Tuning a helical minibinder against a bacterial SnoaL-like protein

A leucine sits amid a largely acidic patch on this target, a bacterial SnoaL-like domain-containing protein, and a 63-residue minibinder lays its first and third helices across that patch. Every structure and outcome here is computed, and no binding has been measured.

Target sequence: MTTDEMSAITRLHAELEQNGEYEPLIATLVDEPIFEFHPPGGQLRGGDTLRRFYTRFLREFMPLVEETILIGEWATPDACVHEYQLRLRIDGQLENHQLMGSIYGSEDRIGGERLYGGERLMDLMLGEFKSELVPIEGRTQWAIE

Starting binder: SVAELMNIAADMVRNASSVTIEAVEAFKSRLEDAYDEAEEAGDERAKRILKILLASLEPLLSR

Predicted structure:
């Protein structure tokens, strides 16, 4: 992908998440994506796992999100980093969280993500899938040149 | 460019509550023309991306 394409697919992916559009959202991913979560420093791997993850994520996590504010974006032909402020509403209480995501491309689609945030945010995003995390392996290597 | 079309689709998805059916239909027609051009050029990469964009519009058309 070009830098502009990497930026654009990352933005489209984020909007589809926020609007709860499962099928086109899944279509932005490669067949066997890899998502890392930090904390706790594990990964979800593969198309079946990520489909189950996103089904729960759109049904249970995204409805908690009252507002998503894009703070920063940095893109190369290989990857796009998004920095967000998330405002969650849980049991009537507002919670402010910060999330940073590194989204990396694979040809014409998203190959995976590395997500960084607070432990509570990661627990809310993962839900039951926290127990399905496996040790990190098979990381995509990026040339920083 | 395909990047421009992707950004337009993202904007429509973001503004789903305010975008008109007429605007979505016009953009869909533009995507279909771009798909036909990509097919004639043998540009399989552009065809895959354009399919994703068309799929992204379907929820807006079925509201």
């Amino acid at each position: 992908m070009t830098t502009d394409e990497m930026s654009a697919i990352t933005r489209l992916h984020a909007e589809l998440e926020q609007n709860g559009e499962y099928e086109p959202l899944i279509a932005t991913l490669v067949d066997e994506p890899i998502f890392e979560f930090h904390p706790p420093g594990g990964q979800l791997r593969g198309g079946d796992t990520l489909r189950r993850f996103y089904t729960r994520f759109l049904r249970e996590f995204m409805p908690l999100v009252e507002e998503t504010i894009l703070i920063g974006e940095w893109a190369t032909p290989d990857a796009c980093v998004h920095e967000y402020q998330l405002r969650l509403r849980i049991d009537g209480q507002l919670e402010n969280h910060q999330l940073m995501g590194s989204i990396y491309g694979s040809e014409d689609r998203i190959g995976g993500e590395r997500l960084y945030g607070g432990e509570r945010l990661m627990d809310l995003m993962l839900g039951e899938f926290k127990s399905e995390l496996v040790p990190i392996e098979g990381r995509t290597q990026w040339a920083i040149e | 460019s395909v990047a421009e079309l992707m950004n337009i689709a993202a904007d429509m998805v973001r503004n789903a509550s305010s975008v008109t059916i007429e605007a979505v239909e016009a953009f869909k027609s533009r995507l279909e023309d771009a798909y036909d051009e990509a097919e004639e050029a043998g540009d399989e990469r552009a065809k895959r991306i354009l399919k994703i964009l068309l799929a992204s519009l379907e929820p807006l058309l079925s509201r």

That leucine is the target's L12. Binder helix 1 follows the target from D4 to N19, while helix 3 reaches target E5, E21, A27, T28 and D108. Each step mutates the best design so far and is judged against it.

Step 1 is A3I, at a helix 1 alanine resting against target D4 and E5. Against the target, A3I makes for a much worse predicted binder. No reliable bound arrangement emerges, perhaps because a branched side chain cannot fit where the helices meet.

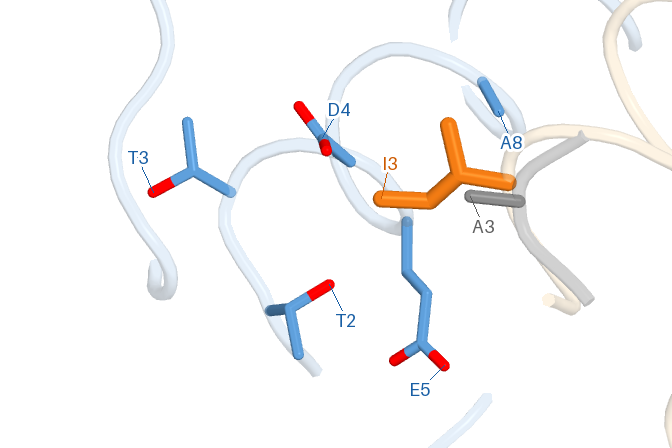
A3I on the earlier design's pose near target D4, E5 and A8, with the old side chain gray, the new one orange and target residues blue. Dashes in these pictures mark polar contacts in a single prediction; the description keeps to bonds found in a majority of the models.

Step 2 is A10V+L53R. Binder A10 sits against target L12, which L53 only grazes from helix 3. The pair leaves the binder far weaker in prediction, with no dependable placement. Crowding or a charge beside the leucine could be responsible, but the two mutations cannot be separated.

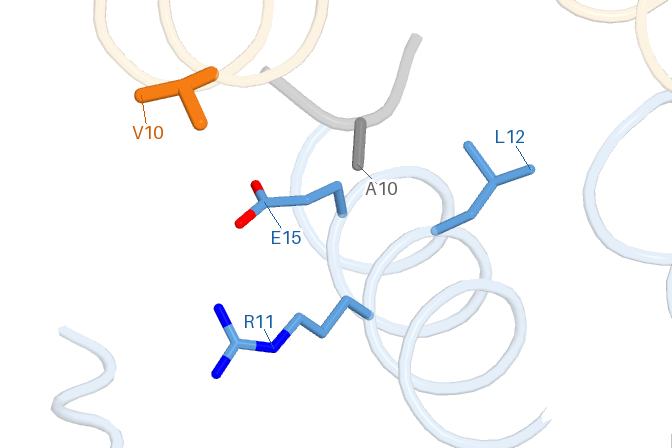
A10V on the earlier design's pose, with target R11, L12 and E15.

Step 3 is A55Q, where helix 3 brushes target P24. When it is introduced, modelled binding is greatly weakened. The docking becomes uncertain, which suggests that a longer, polar side chain is hard to accommodate beside the proline ring.

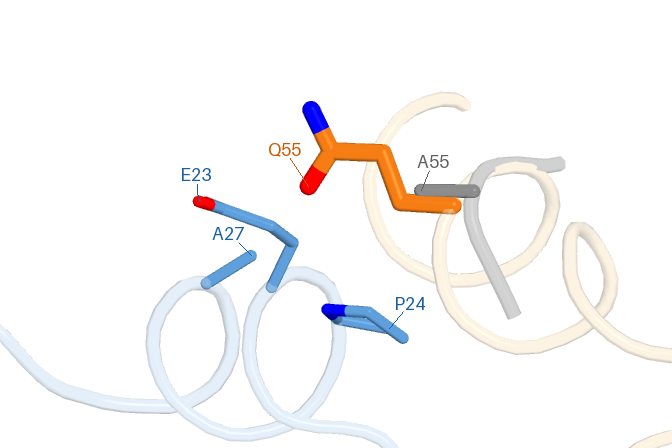
A55Q on the earlier design's pose, with target E23, P24 and A27.

Step 4, S56M, replaces a helix 3 serine in light contact with target L12, L16 and P24. The predicted consequence is that binding worsens. Methionine does settle against target L16 and P24, so added hydrophobic contact is not enough; its bulk may cost more than the packing returns.

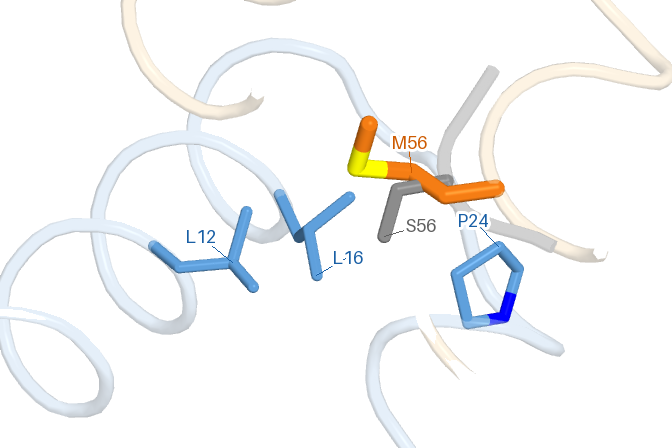
S56M with target L12, L16 and P24.

Step 5, A10G, removes the methyl group that meets target L12. Its computed effect on binding is negative. Glycine only skims target L12 and E15, and probably sacrifices both packing and helix stability.

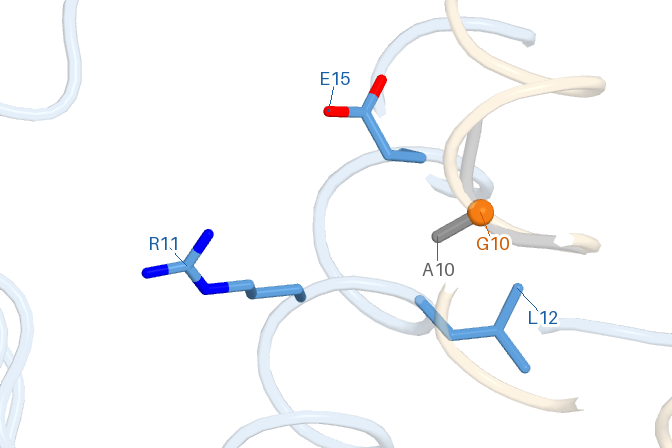
A10G with target R11, L12 and E15.

Step 6 is S56W, again at the serine near target L12, L16 and P24. This variant is expected to bind much worse. It has no convincing docked position. Together with the methionine result, that suggests little room here for large side chains.

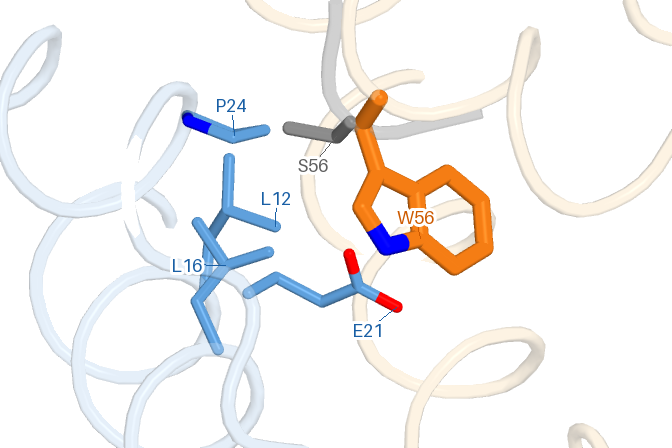
S56W with target L12, L16, E21 and P24.

Step 7 is I52K, at a helix 3 isoleucine lying on target A27 and T28. It makes for a worse binder in the prediction. The lysine lies against target R109, bringing positive charges together. Binder P59 gains contact with target P24, but binder R14 loses its salt bridge to E15 and binder R45 its contact with D108. Trading hydrophobic packing for repulsion is the likely cost.

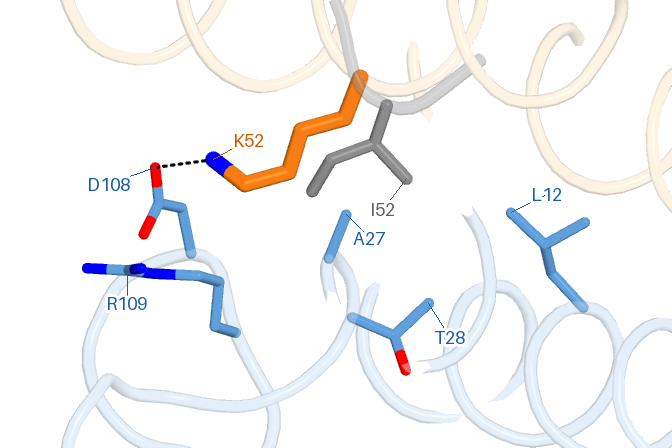
I52K with target A27, T28, D108 and R109.

Step 8, R45V, replaces a helix 3 arginine that forms a salt bridge with target E5 and leans on D108. It leaves the binder with weaker predicted binding. Valine still touches target D108 but cannot pair with E5, which plausibly explains the loss.

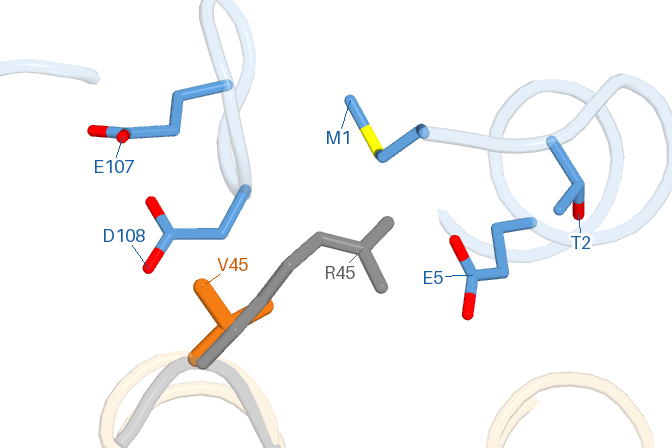
R45V with target M1, E5 and D108.

Step 9 is A10E+R45N, changing both the alanine on target L12 and the arginine paired with target E5. With these introduced, computed binding is sharply weakened. No trustworthy complex results. A glutamate near target E15 and the removal of a salt bridge could each contribute.

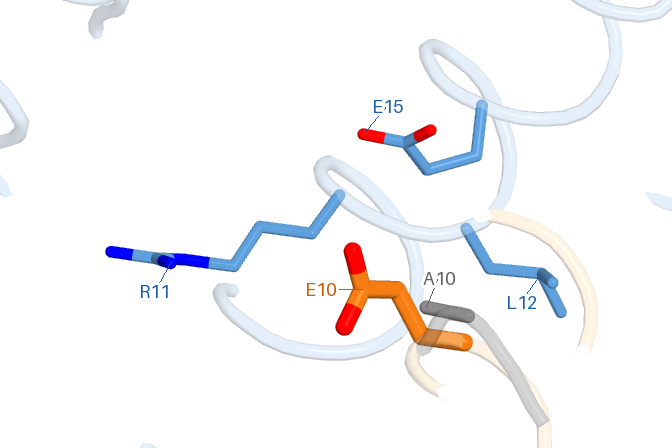
A10E with target R11, L12 and E15.

Step 10, R48E, reverses the charge of a helix 3 arginine paired with target D108. The consequence is that predicted binding improves greatly, and the mutation is carried forward. The glutamate bridges to target R109 while still touching the like-charged D108. Binder P59 picks up target P24, while binder R45 and I52 release D108 and A27, respectively. The new charge pair may outweigh the repulsion, though the shifts along helix 3 could matter too.

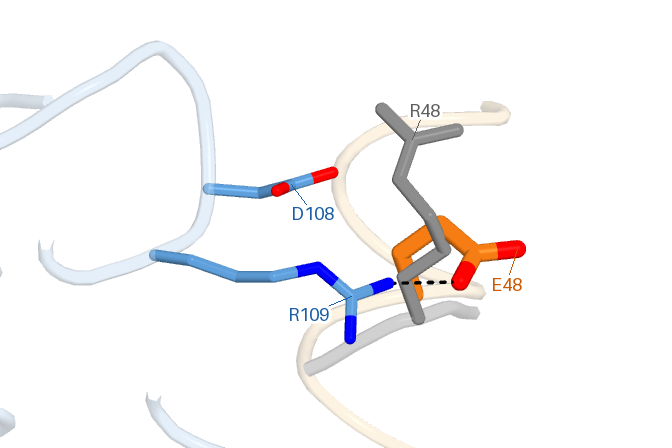
R48E with target D108 and R109.

Step 11 adds S56R+P59V to the R48E design. The serine lightly touches target L12, L16 and P24, and the proline, further along helix 3, rests on target E21 and P24. The variant is predicted to bind far worse. It docks differently, with binder R56 bridging to target E15 and binder V59 making no lasting contact. Bulk at 56 may again be the trouble, but neither mutation is tested alone.

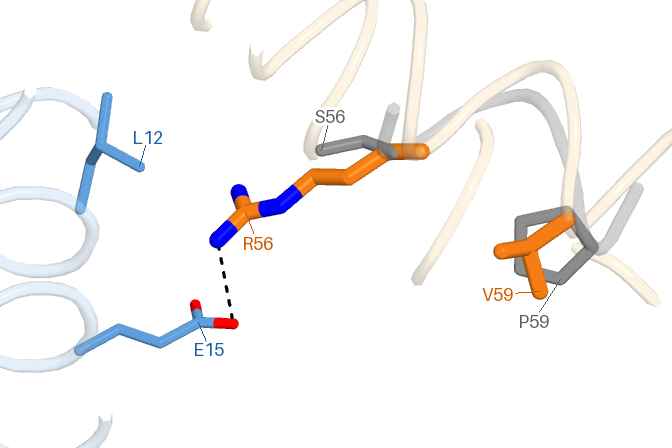
S56R+P59V with target L12 and E15, the old binder laid onto the new pose.

Step 12, A10M, lengthens the side chain facing target L12. It makes for a much worse modelled binder. Methionine reaches target R11, L12 and E15, yet binder N7 comes off target A8. It may be wedging the helices apart, and since glycine also loses ground, alanine looks like the best-fitting size tried.

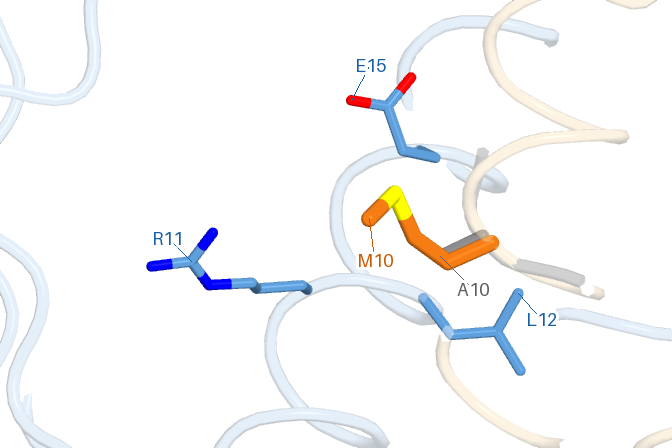
A10M with target R11, L12 and E15.

Step 13 is R63N, at the binder's C-terminal residue, which has no consistent target contact. It leaves the binder weaker, by prediction. Asparagine finds no steady partner either. Binder I52 regains target A27, while binder E48 and P59 lose their packing against D108 and P24, respectively. These indirect shifts offer no clear explanation.

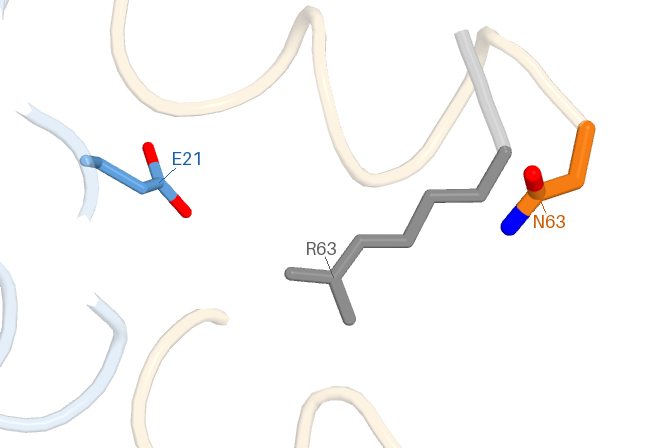
R63N with target E21.

Step 14, P59K, replaces the proline on target E21 and P24. Its predicted effect on binding is positive, and it joins R48E in the best design so far. The lysine lies along target E21 and hydrogen-bonds to the backbone of N19, while binder V13 loses its own backbone hydrogen bond to that residue. Binder R45 and I52 recover target D108 and A27, and binder E48 moves clear of D108. A flexible, positive side chain probably suits this acidic loop, and removing proline may also help the helix.

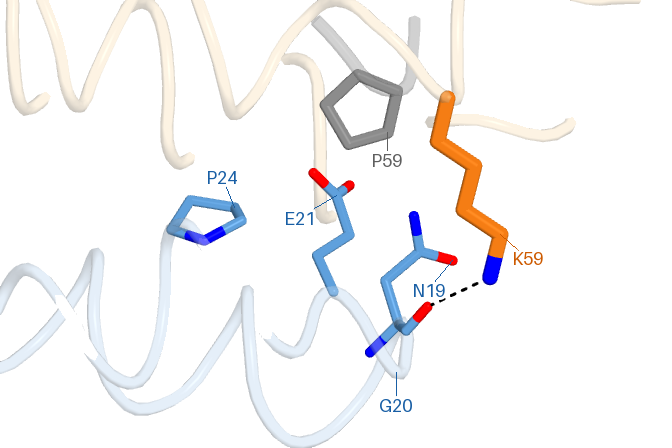
P59K with target N19, G20, E21 and P24.

Step 15 is E48K+I52Y. The glutamate pairs with target R109, and the isoleucine touches target A27, T28 and R109. When both mutations enter the best design so far, expected binding is severely weakened. The binder sits differently: its K48 bridges to target E23 and touches A27, while its Y52 meets target L12, L16, E21 and P24 and hydrogen-bonds to E15. These contacts apparently fail to replace the original fit, and neither mutation can be blamed alone.

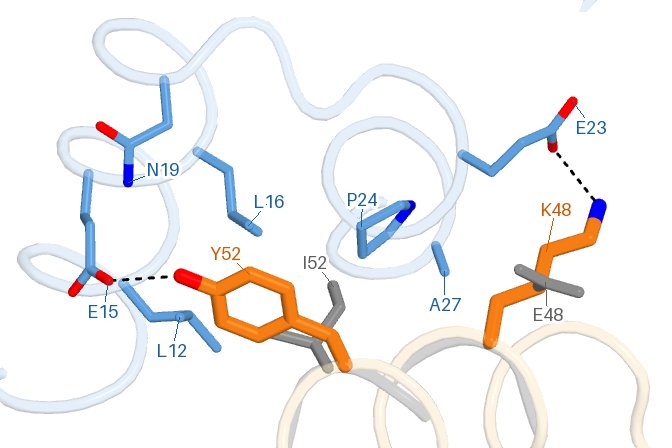
E48K+I52Y with target L12, E15, L16, E23, P24 and A27, the old binder laid onto the new pose.

Step 16, R14Y, replaces a helix 1 arginine that lies against target E15 and forms a salt bridge with it. The computed consequence is much worse binding. The binder cannot be placed with confidence; a rigid, neutral ring is probably a poor partner for that glutamate.

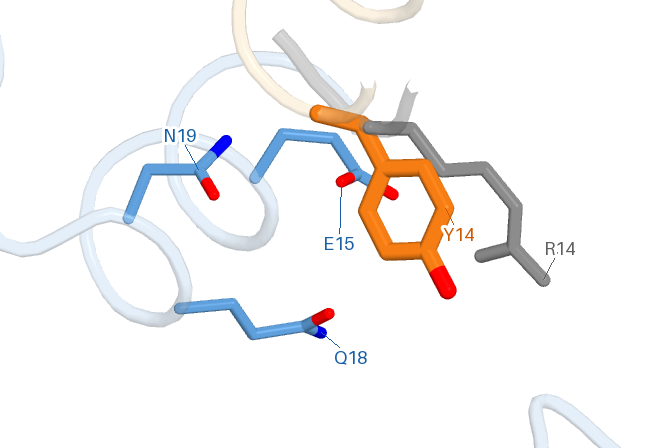
R14Y with target E15, Q18 and N19.

Step 17 is R45I, at the arginine now touching target M1 and D108 and paired with E5. Its modelled effect on binding is strongly negative. Isoleucine keeps only target D108. Binder N7 and A55 also lose target A8 and P24, and binder K59 loses its hydrogen bond to N19. As with valine, a branched hydrophobe seems unable to stand in for the charge pair.

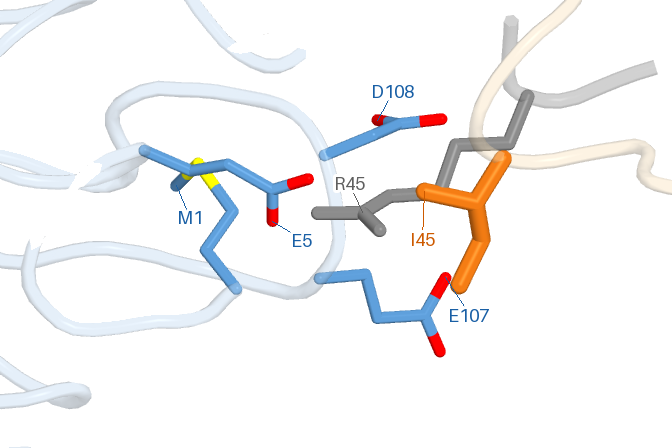
R45I with target M1, E5, E107 and D108.

Step 18 is R14K+E48R, changing the residues that bridge to target E15 and R109, respectively. The variant is predicted to bind better, and both mutations are kept. Binder K14 touches target E15 without a salt bridge, and binder V13 gains target E21. The restored R48 lies against target D108 and R109, pairing with the aspartate despite the nearby positive charge. Since the opposite swap at 48 helps in step 10, the preference there may depend on the rest of the binder, or K14 may supply the gain. The contacts do not settle it.

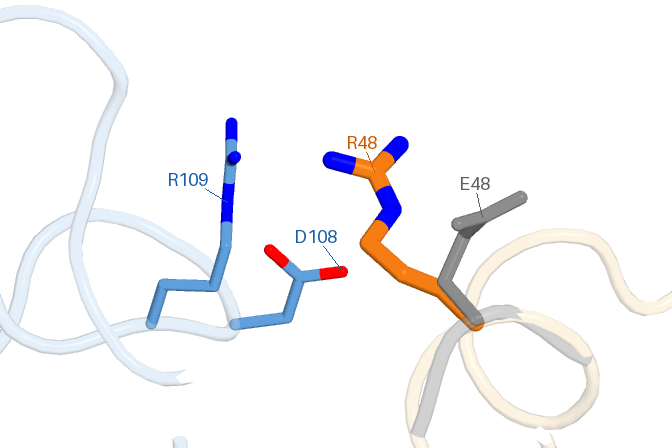
E48R with target D108 and R109.

The best design overall is the starting binder with R14K+P59K, position 48 having returned to arginine. Its predicted binding is far better than at the start, and its interface is modelled with confidence.

Final binder: SVAELMNIAADMVKNASSVTIEAVEAFKSRLEDAYDEAEEAGDERAKRILKILLASLEKLLSR

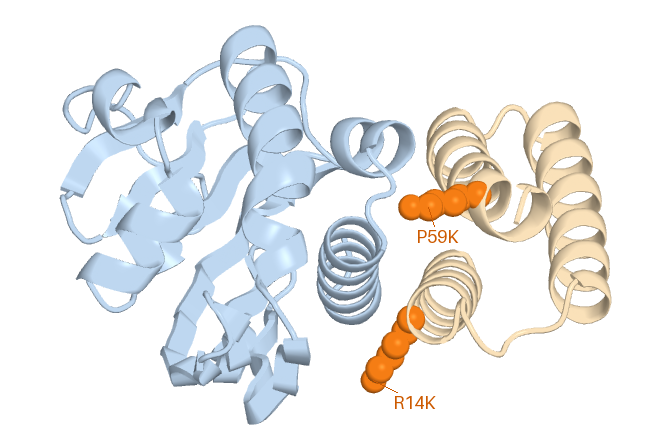
The whole final complex, with the target pale blue, the binder pale orange and the side chains changed by R14K+P59K as orange spheres.

For this target, the predictions favor a close-fitting helix 1. Keep alanine at binder position 3, against target D4 and E5, and at 10, against target L12. Binder M6, N7 and V13 also carry this face, though alternatives are untested. At binder position 14, a flexible, positive side chain beside target E15 fares much better than tyrosine.

On helix 3, they favor arginine at 45 for target E5, isoleucine at 52 for target A27 and T28, and lysine at 59 for target N19 and E21. Binder position 48 can take either charge, with glutamate pairing to target R109 or arginine to D108. Keep binder A55 and S56 small, and retain the terminal R63, although its role is unexplained. Avoid stripping the charge from 45, putting lysine at 52, or adding bulk at 3, 10, 55 and 56, even where a larger side chain would touch more of the target.